# Fitting a nanobody to the terminase small subunit

The nanobody covers a patch of helices and a connecting loop on the terminase small subunit of Magnetospirillum fulvum. This surface mixes exposed hydrophobic side chains with acidic residues and arginines.

Target sequence: MGTVNASQEPGREEIESALAEASRIKQDTLSFMQAAEKADNVFIRRNEGKPEGYTETPYGAALVGARESVDRLMIVISSLTRLQRSHATMFAADFRELLREIERARVTLAGLGTPPDSEDDDDEEED

Starting nanobody: DVQLVESGGGLVQPGGSLRLSCAASESISSIYLMAWYRQGPGEQRELVAVISYNGRPNYADSVKGRFTISRDNAKNMVYLLMSNLRPEDTAVYYCNRLDGPPWGQGTQVTVSS

Computed backbone of the complex, before any changes:
Amino acid sequence: MGTVNASQEPGREEIESALAEASRIKQDTLSFMQAAEKADNVFIRRNEGKPEGYTETPYGAALVGARESVDRLMIVISSLTRLQRSHATMFAADFRELLREIERARVTLAGLGTPPDSEDDDDEEED
Amino acid sequence: DVQLVESGGGLVQPGGSLRLSCAASESISSIYLMAWYRQGPGEQRELVAVISYNGRPNYADSVKGRFTISRDNAKNMVYLLMSNLRPEDTAVYYCNRLDGPPWGQGTQVTVSS
């Protein structure tokens, strides 16, 4: 007799906690991206006219990883939001995969480090 | 709402195979979990198989090793390959995202012993 049961599902509090955590990580990653994009734009402007069309920006690679993480998190958040509303049955292993996506995003965010210092002075230089 | 159209069902002998298809009206690339359910005569609808965005499948114990779920995000298709079919697999099969309605009409699979 099989033991896998479609009714073994995360509780309401587990879904709410996962959704809150995913949303916080997404927001923090987006905040990093905004600051990093500003810093890269300053770098590009200060190097305008130089013969370095292939020079990478200070945050280019980090921004790619951050964007990919946010895109994946948005898909995860969409699923968690619907699960919160619908009480759908799911395999426990599928919920664990959603949690692993959130943890992967947390690790990505931690690897980004402190946002660039553009919060103080960079806005003025764009005018 | 995503509309889902199931097809590929039919009458098959025990031990036979069928491939079910699910065509979605919208992109499924933003849906993390896609699933097949089934409902036998007089029974509750039950979850049979799930395929994640990353292509990792999970199955109910009753079908593990006999059924294979897959998805093609580019074509907006989900599939269920059913092998070594048994009379107890007789049901209407539904494709859906994991979070419930709306449901399509399903596709009937009948395994006649």

However plausible they seem, the structures and binding effects described here are predictions, not measurements. Numbering is sequential along each chain, not by an antibody scheme. Changed residues always belong to the binder, and the partners they touch to the target. Each mutant is made from, and compared with, the running best, initially the starting nanobody.

## 1. Positions 54 and 59

What happens on changing asparagine 54 to glutamine and tyrosine 59 to phenylalanine? In CDR2, Asn54 hydrogen-bonds to the target's Arg72, Glu97 and Glu101, while Tyr59 grazes Phe91.

Result: The modelled interface is about as good as before, and neither change is kept. Gln54 bonds only to Glu101, suggesting that the full network is dispensable.

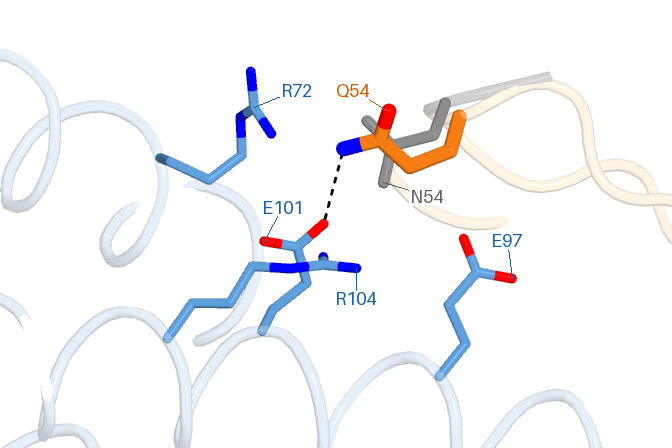
Asparagine 54 to glutamine near Arg72, Glu97 and Glu101, with the old side chain gray, the new orange and target residues blue. Here and below, any dashes link polar atoms that lie close in one sampled model; the discussion ignores those that don't recur across predictions.

## 2. Positions 53 and 97

Tyr53 in CDR2 rests against Arg72 and Ile75, and Arg97 in CDR3 against the similarly charged Arg82. What follows from changing tyrosine 53 to tryptophan and arginine 97 to leucine?

Result: The modelled interface improves, making this the running best. Both new residues keep their predecessors' partners. Binder Tyr37 gains a hydrogen bond to the Thr89 backbone, and binder Leu98 gains contact with Leu83 and a backbone hydrogen bond to Ser86. Relief of charge repulsion is a likely contributor, though neither change is isolated.

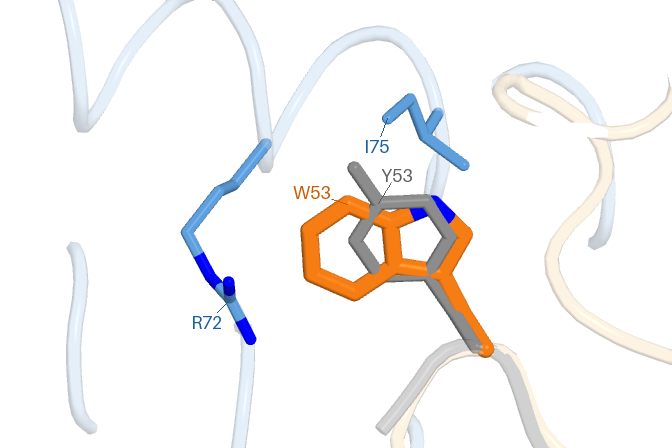
Tyrosine 53 to tryptophan beside target Arg72 and Ile75.

## 3. Positions 56 and 97

What about arginine 56 to isoleucine with leucine 97 to arginine? Arg56 in CDR2 touches Glu97 near the positive Arg100, and Leu97 touches Arg82.

Result: The calculation disfavors the pair. Ile56 still meets Glu97, but Arg97 again faces a like charge, which may explain part of the setback. Binder Tyr37 loses its bond to Thr89, and binder Trp53 and Asn54 lose Arg72.

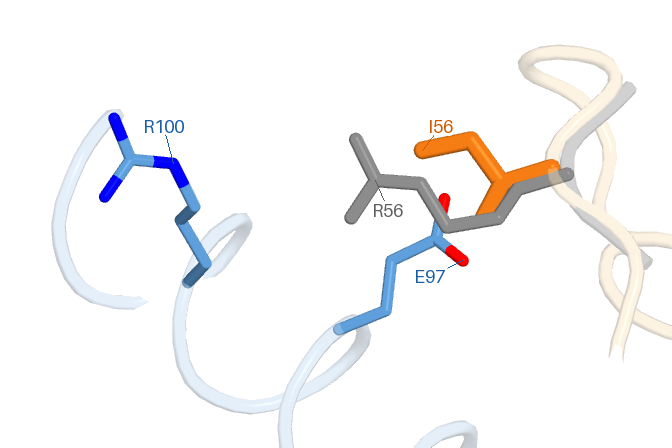
Arginine 56 to isoleucine near target Glu97 and Arg100.

## 4. Positions 53 and 58

Trp53 contacts Arg72 and Ile75, while Asn58 in CDR2 lies against Phe91 and hydrogen-bonds to Asp94. How do tryptophan 53 to glutamate and asparagine 58 to phenylalanine fare?

Result: The modelled interface deteriorates sharply, with no reliable placement of the binder. Phenylalanine's bulk and inability to bond to Asp94 could contribute, as could a charge beside Ile75.

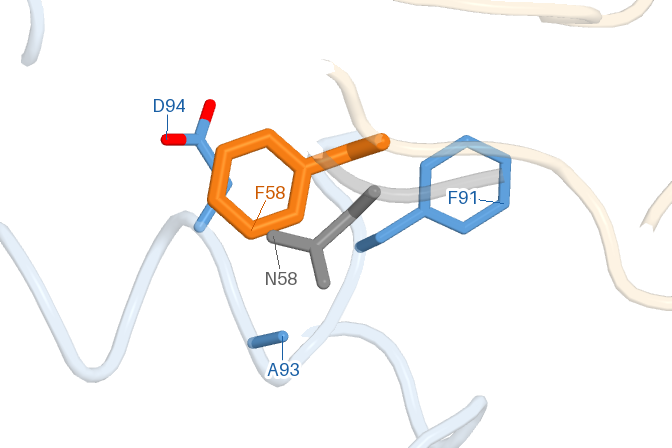
Asparagine 58 to phenylalanine near target Phe91, Ala93 and Asp94.

## 5. Positions 30, 53 and 98

What comes of serine 30 to threonine, tryptophan 53 to isoleucine and leucine 98 to isoleucine? Ser30 in CDR1 scarcely reaches Ile75, and Trp53 touches Arg72 and Ile75. Binder Leu98 in CDR3 contacts Leu83 and Met90, with a backbone bond to Ser86.

Result: This mutant is favored by the calculation and becomes the running best. Thr30 settles against Ile75, and binder Tyr37 against Ala88. Ile53 gives up Arg72 and Ile98 gives up Met90, each keeping its other contacts. Threonine's extra methyl group may improve the packing, but the changes came together.

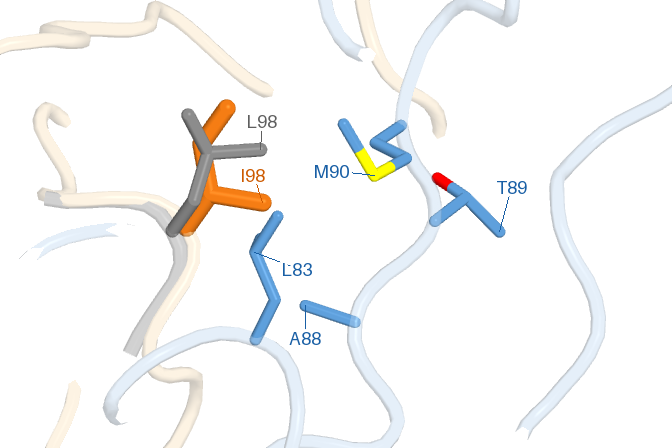
Leucine 98 to isoleucine among target Leu83, Ala88, Thr89 and Met90.

## 6. Positions 58, 98 and 99

Asn58 meets Phe91 and Asp94, Ile98 meets Leu83 and Ser86, and Asp99 in CDR3 meets Arg82. What if the changes are asparagine 58 to arginine, isoleucine 98 to phenylalanine and aspartate 99 to tyrosine?

Result: The calculation strongly disfavors them and finds no dependable complex. Three larger side chains may overcrowd the interface.

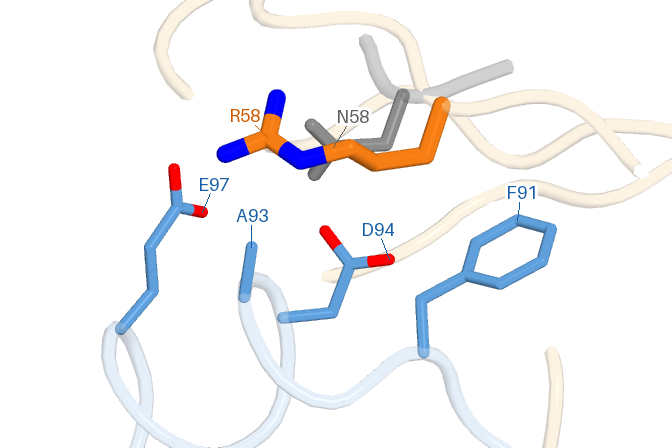
Asparagine 58 to arginine near target Phe91, Asp94 and Glu97.

## 7. Positions 56, 58 and 98

How do arginine 56 to lysine, asparagine 58 to aspartate and isoleucine 98 to valine compare? Arg56 forms a salt bridge with Glu97, Asn58 bonds to Asp94, and Ile98 contacts Leu83 and Ser86.

Result: The modelled interface deteriorates. Lys56 touches Glu97 without the salt bridge, Asp58 puts a negative charge beside Asp94, and Val98 only brushes the target. Each seemingly conservative change removes an interaction, so all may contribute.

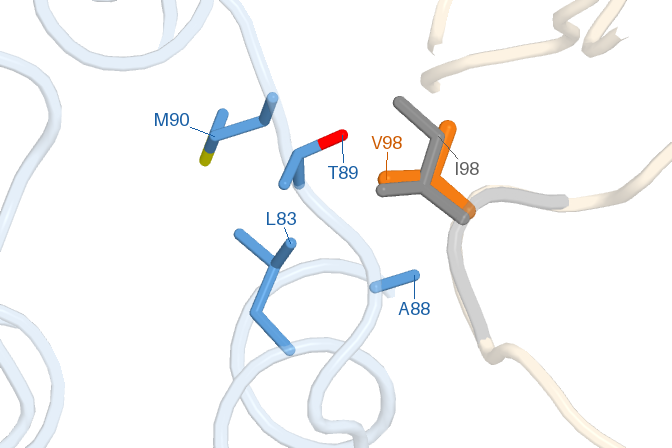
Isoleucine 98 to valine near target Leu83 and Met90.

## 8. Positions 32 and 54

Tyr32 in CDR1 nestles against target Ile75, Val76 and Leu98 and hydrogen-bonds to Glu97 and Glu101. Asn54 bonds to both glutamates and Arg72. What do tyrosine 32 to methionine and asparagine 54 to histidine do?

Result: They are disfavored by the calculation. Met32 retains some packing but no hydrogen bonds, His54 bonds only to Glu101, and binder Tyr37 loses Ala88. Since mutant 1 tolerates a similar loss at position 54, the missing tyrosine is the likelier cause.

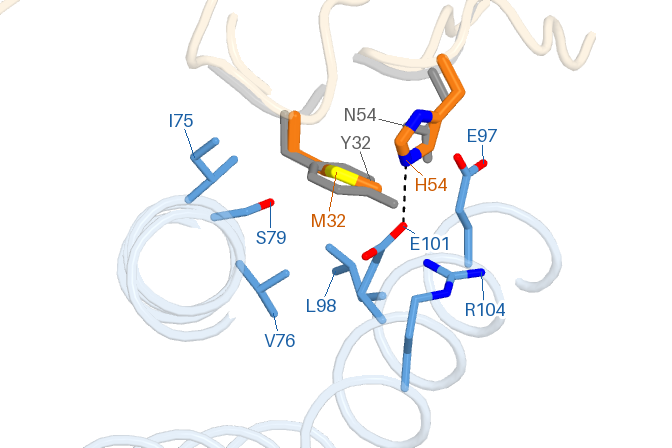
Tyrosine 32 to methionine and asparagine 54 to histidine near target Ile75, Glu97 and Glu101.

## 9. Positions 53 and 98

What is the effect of isoleucine 53 to tyrosine and isoleucine 98 to leucine, both starting residues? Ile53 touches Ile75, and Ile98 contacts Leu83 and Ser86.

Result: The modelled interface holds roughly level, and the running best stands. Tyr53 regains Arg72 and binder Leu98 regains Met90, while binder Tyr37 loses Ala88. This mutant differs from the start only by Thr30 and Leu97, suggesting that together they supply most of the gain so far.

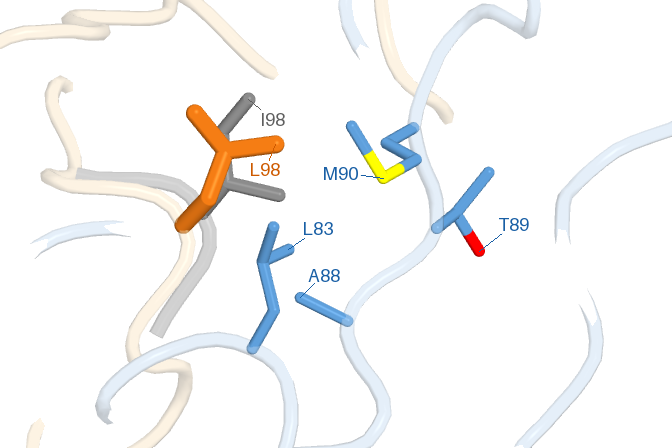
Isoleucine 98 to leucine near target Leu83, Ala88 and Met90.

## 10. Positions 50, 56 and 58

In CDR2, Val50 and Asn58 both lie against Phe91 and Asp94, and Arg56 pairs with Glu97. What follows from valine 50 to phenylalanine, arginine 56 to leucine and asparagine 58 to serine?

Result: The modelled interface deteriorates greatly, and the binder sits differently. Phe50 now touches Leu30, Met33, Arg67 and Val70, the Leu56 backbone bonds to Arg67, and Ser58 bonds to Arg67 and Asp71. These contacts probably reflect the loss of the original fit more than a useful new site.

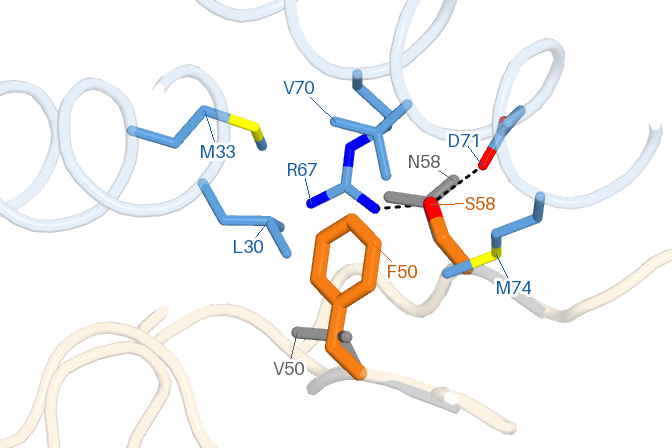
Valine 50 to phenylalanine and asparagine 58 to serine, superimposed near target Leu30, Met33, Arg67 and Asp71.

## 11. Positions 52 and 53

What about serine 52 to histidine with isoleucine 53 to valine? Ser52 in CDR2 hydrogen-bonds to Glu97, and Ile53 rests on Ile75.

Result: The pair is heavily disfavored by the calculation, leaving the binder's position uncertain. Histidine may not fit where the small serine reaches Glu97.

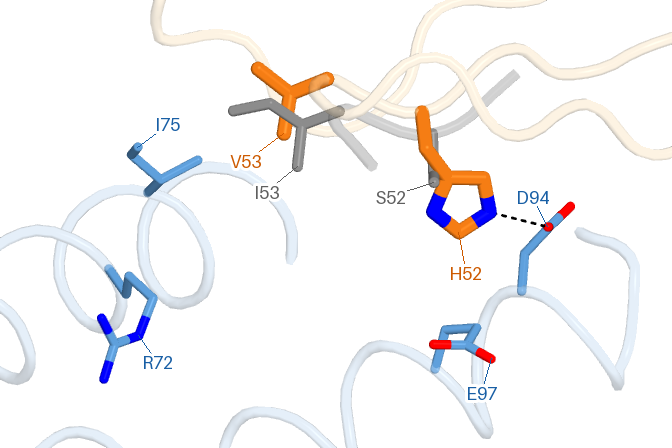
Serine 52 to histidine and isoleucine 53 to valine near target Ile75 and Glu97.

## 12. Positions 50, 52 and 98

Val50 contacts Phe91 and Asp94, Ser52 bonds to Glu97, and Ile98 leans on Leu83. How do valine 50 to arginine, serine 52 to tyrosine and isoleucine 98 to glutamate fare?

Result: The modelled interface deteriorates severely, and no trustworthy arrangement emerges. Charges at two hydrophobic contacts and a large ring at position 52 are all plausible causes.

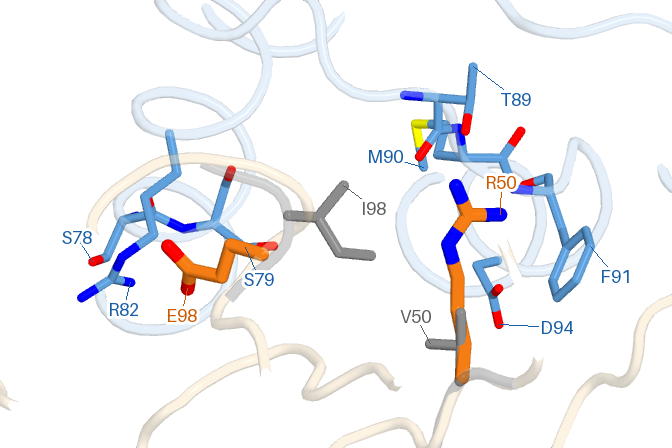
Isoleucine 98 to glutamate and valine 50 to arginine, overlaid near target Arg82, Met90, Phe91 and Asp94.

## 13. Positions 32, 98 and 99

What happens with tyrosine 32 to aspartate, isoleucine 98 to histidine and aspartate 99 to serine? Tyr32 spans a hydrophobic patch and two glutamates, Ile98 touches Leu83, and Asp99 touches Arg82.

Result: Strongly disfavored by the calculation, this mutant cannot be placed reliably. Asp32 would sacrifice ring packing and might repel Glu97 and Glu101, though the CDR3 changes could also matter.

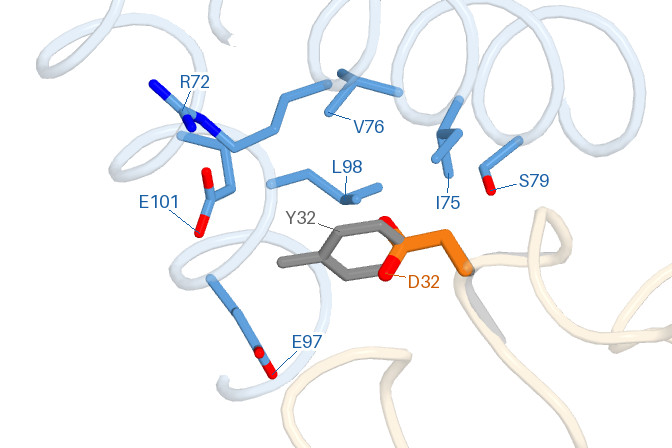
Tyrosine 32 to aspartate near target Ile75, Val76, Glu97 and Glu101.

## 14. Positions 33, 56 and 99

Leu33 in CDR1 touches Asp94, Arg56 pairs with Glu97, and Asp99 adjoins Arg82. What comes of leucine 33 to alanine, arginine 56 to tyrosine and aspartate 99 to proline?

Result: There is a large deterioration in the modelled interface, with no convincing complex. Lost packing, a lost salt bridge and a proline constraining CDR3 may each play a part.

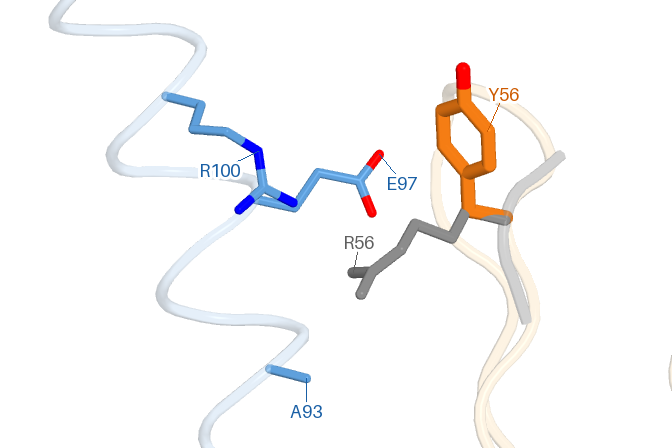
Arginine 56 to tyrosine, overlaid near target Ala93, Glu97 and Arg100.

## 15. Positions 56, 59 and 97

What do arginine 56 to lysine, tyrosine 59 to lysine and leucine 97 to isoleucine do? Arg56 pairs with Glu97, Tyr59 skims Phe91, and Leu97 lies along Arg82.

Result: The calculation disfavors them by a wide margin. Lys56 loses the salt bridge yet stays near Arg100, while Lys59 and Ile97 keep the old contacts. Binder Tyr37 loses Ala88 and Thr89, and binder Asp99 gains Ser86. These shifts do not fully explain so large a drop.

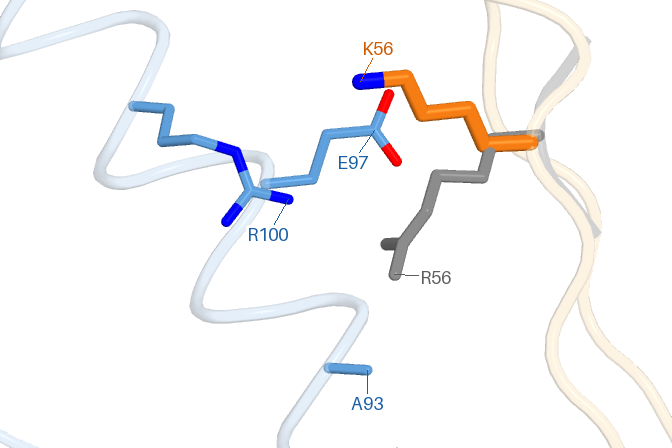
Arginine 56 to lysine near target Ala93, Glu97 and Arg100.

## 16. Positions 30, 99 and 100

Thr30 touches Ile75, Asp99 touches Arg82, and Gly100 in CDR3 grazes Ser86 and Ala88. What about threonine 30 to glutamate, aspartate 99 to histidine and glycine 100 to valine?

Result: The modelled interface deteriorates steeply, and its geometry is unresolved. Removing an acid beside Arg82, adding one beside Ile75 or losing glycine's flexibility could be responsible.

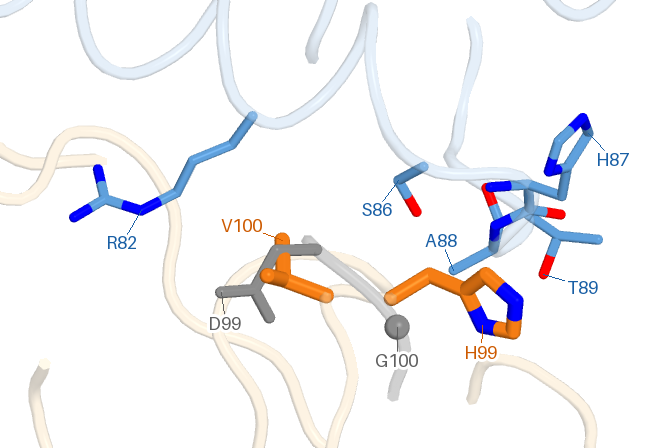
Aspartate 99 to histidine and glycine 100 to valine, overlaid near target Arg82, Ser86 and Ala88.

## 17. Positions 33, 98 and 100

How do leucine 33 to valine, isoleucine 98 to asparagine and glycine 100 to arginine fare? Leu33 contacts Asp94, Ile98 contacts Leu83 and Ser86, and Gly100 just reaches Ser86 and Ala88.

Result: They are strongly disfavored by the calculation, which yields no credible placement. Polar asparagine may suit Leu83 poorly, and arginine may crowd the target's loop.

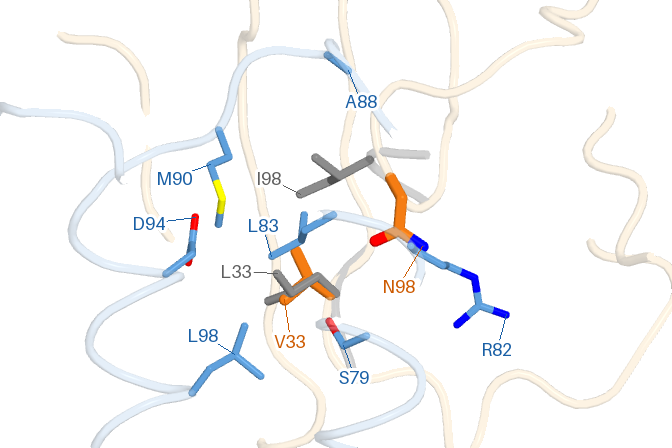
Isoleucine 98 to asparagine and leucine 33 to valine, overlaid near target Leu83, Met90 and Asp94.

## 18. Positions 32, 52 and 53

Tyr32 and Ser52 both hydrogen-bond to Glu97, and Tyr32 and Ile53 both touch Ile75. What follows from tyrosine 32 to leucine, serine 52 to glutamate and isoleucine 53 to valine?

Result: The modelled interface deteriorates greatly, with no dependable structure to inspect. Target Glu97 would lose two hydrogen-bond donors and gain a negative neighbor, a likely penalty.

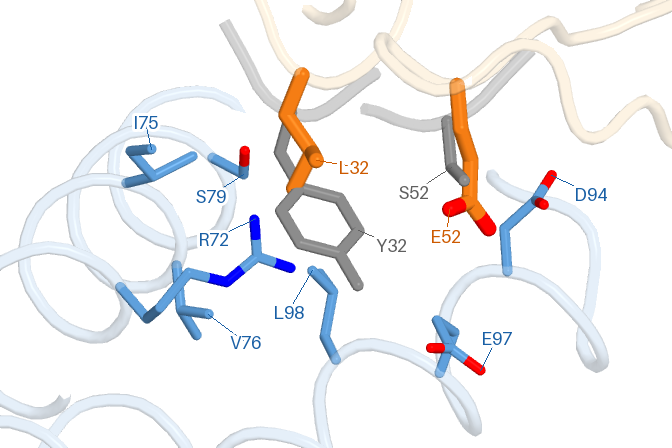
Tyrosine 32 to leucine and serine 52 to glutamate near target Ile75, Asp94 and Glu97.

## Which design comes out best?

Mutant 5 is the overall best, strongly favored over the start and with a confidently predicted interface. Its net changes are serine 30 to threonine, tyrosine 53 to isoleucine, arginine 97 to leucine and leucine 98 to isoleucine.

Final nanobody: DVQLVESGGGLVQPGGSLRLSCAASESISTIYLMAWYRQGPGEQRELVAVISINGRPNYADSVKGRFTISRDNAKNMVYLLMSNLRPEDTAVYYCNLIDGPPWGQGTQVTVSS

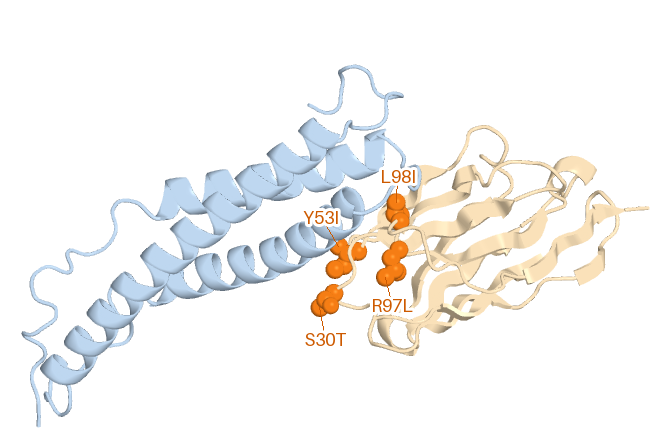
The final complex, with the target pale blue, the binder pale orange and side chains that differ from the start as orange spheres.

## What does this target want from a binder?

Every mutant combines changes, so preferences at single positions are inferences. In CDR1, the predictions favor Thr30 against target Ile75, and Tyr32, whose ring covers hydrophobic residues while its hydroxyl reaches two glutamates. In CDR2, they favor compact hydrogen-bonding side chains (Ser52, Asn54 and Asn58) facing the target's acids, with Arg56 supplying a salt bridge that lysine does not reproduce. Binder Leu33 and Val50, with framework Tyr37 and Leu47, cover the target from Ala88 to Asp94.

In CDR3, the predictions favor neutral Leu97 and acidic Asp99 beside target Arg82, and isoleucine or leucine at 98 against target Leu83. Binder position 53 appears more permissive, accepting tyrosine, tryptophan or isoleucine.

The calculation disfavors mutants that bring acids toward the target's acids, return a positive charge to binder position 97, put bulky residues at 50, 52 or 58, or make 98 smaller or polar.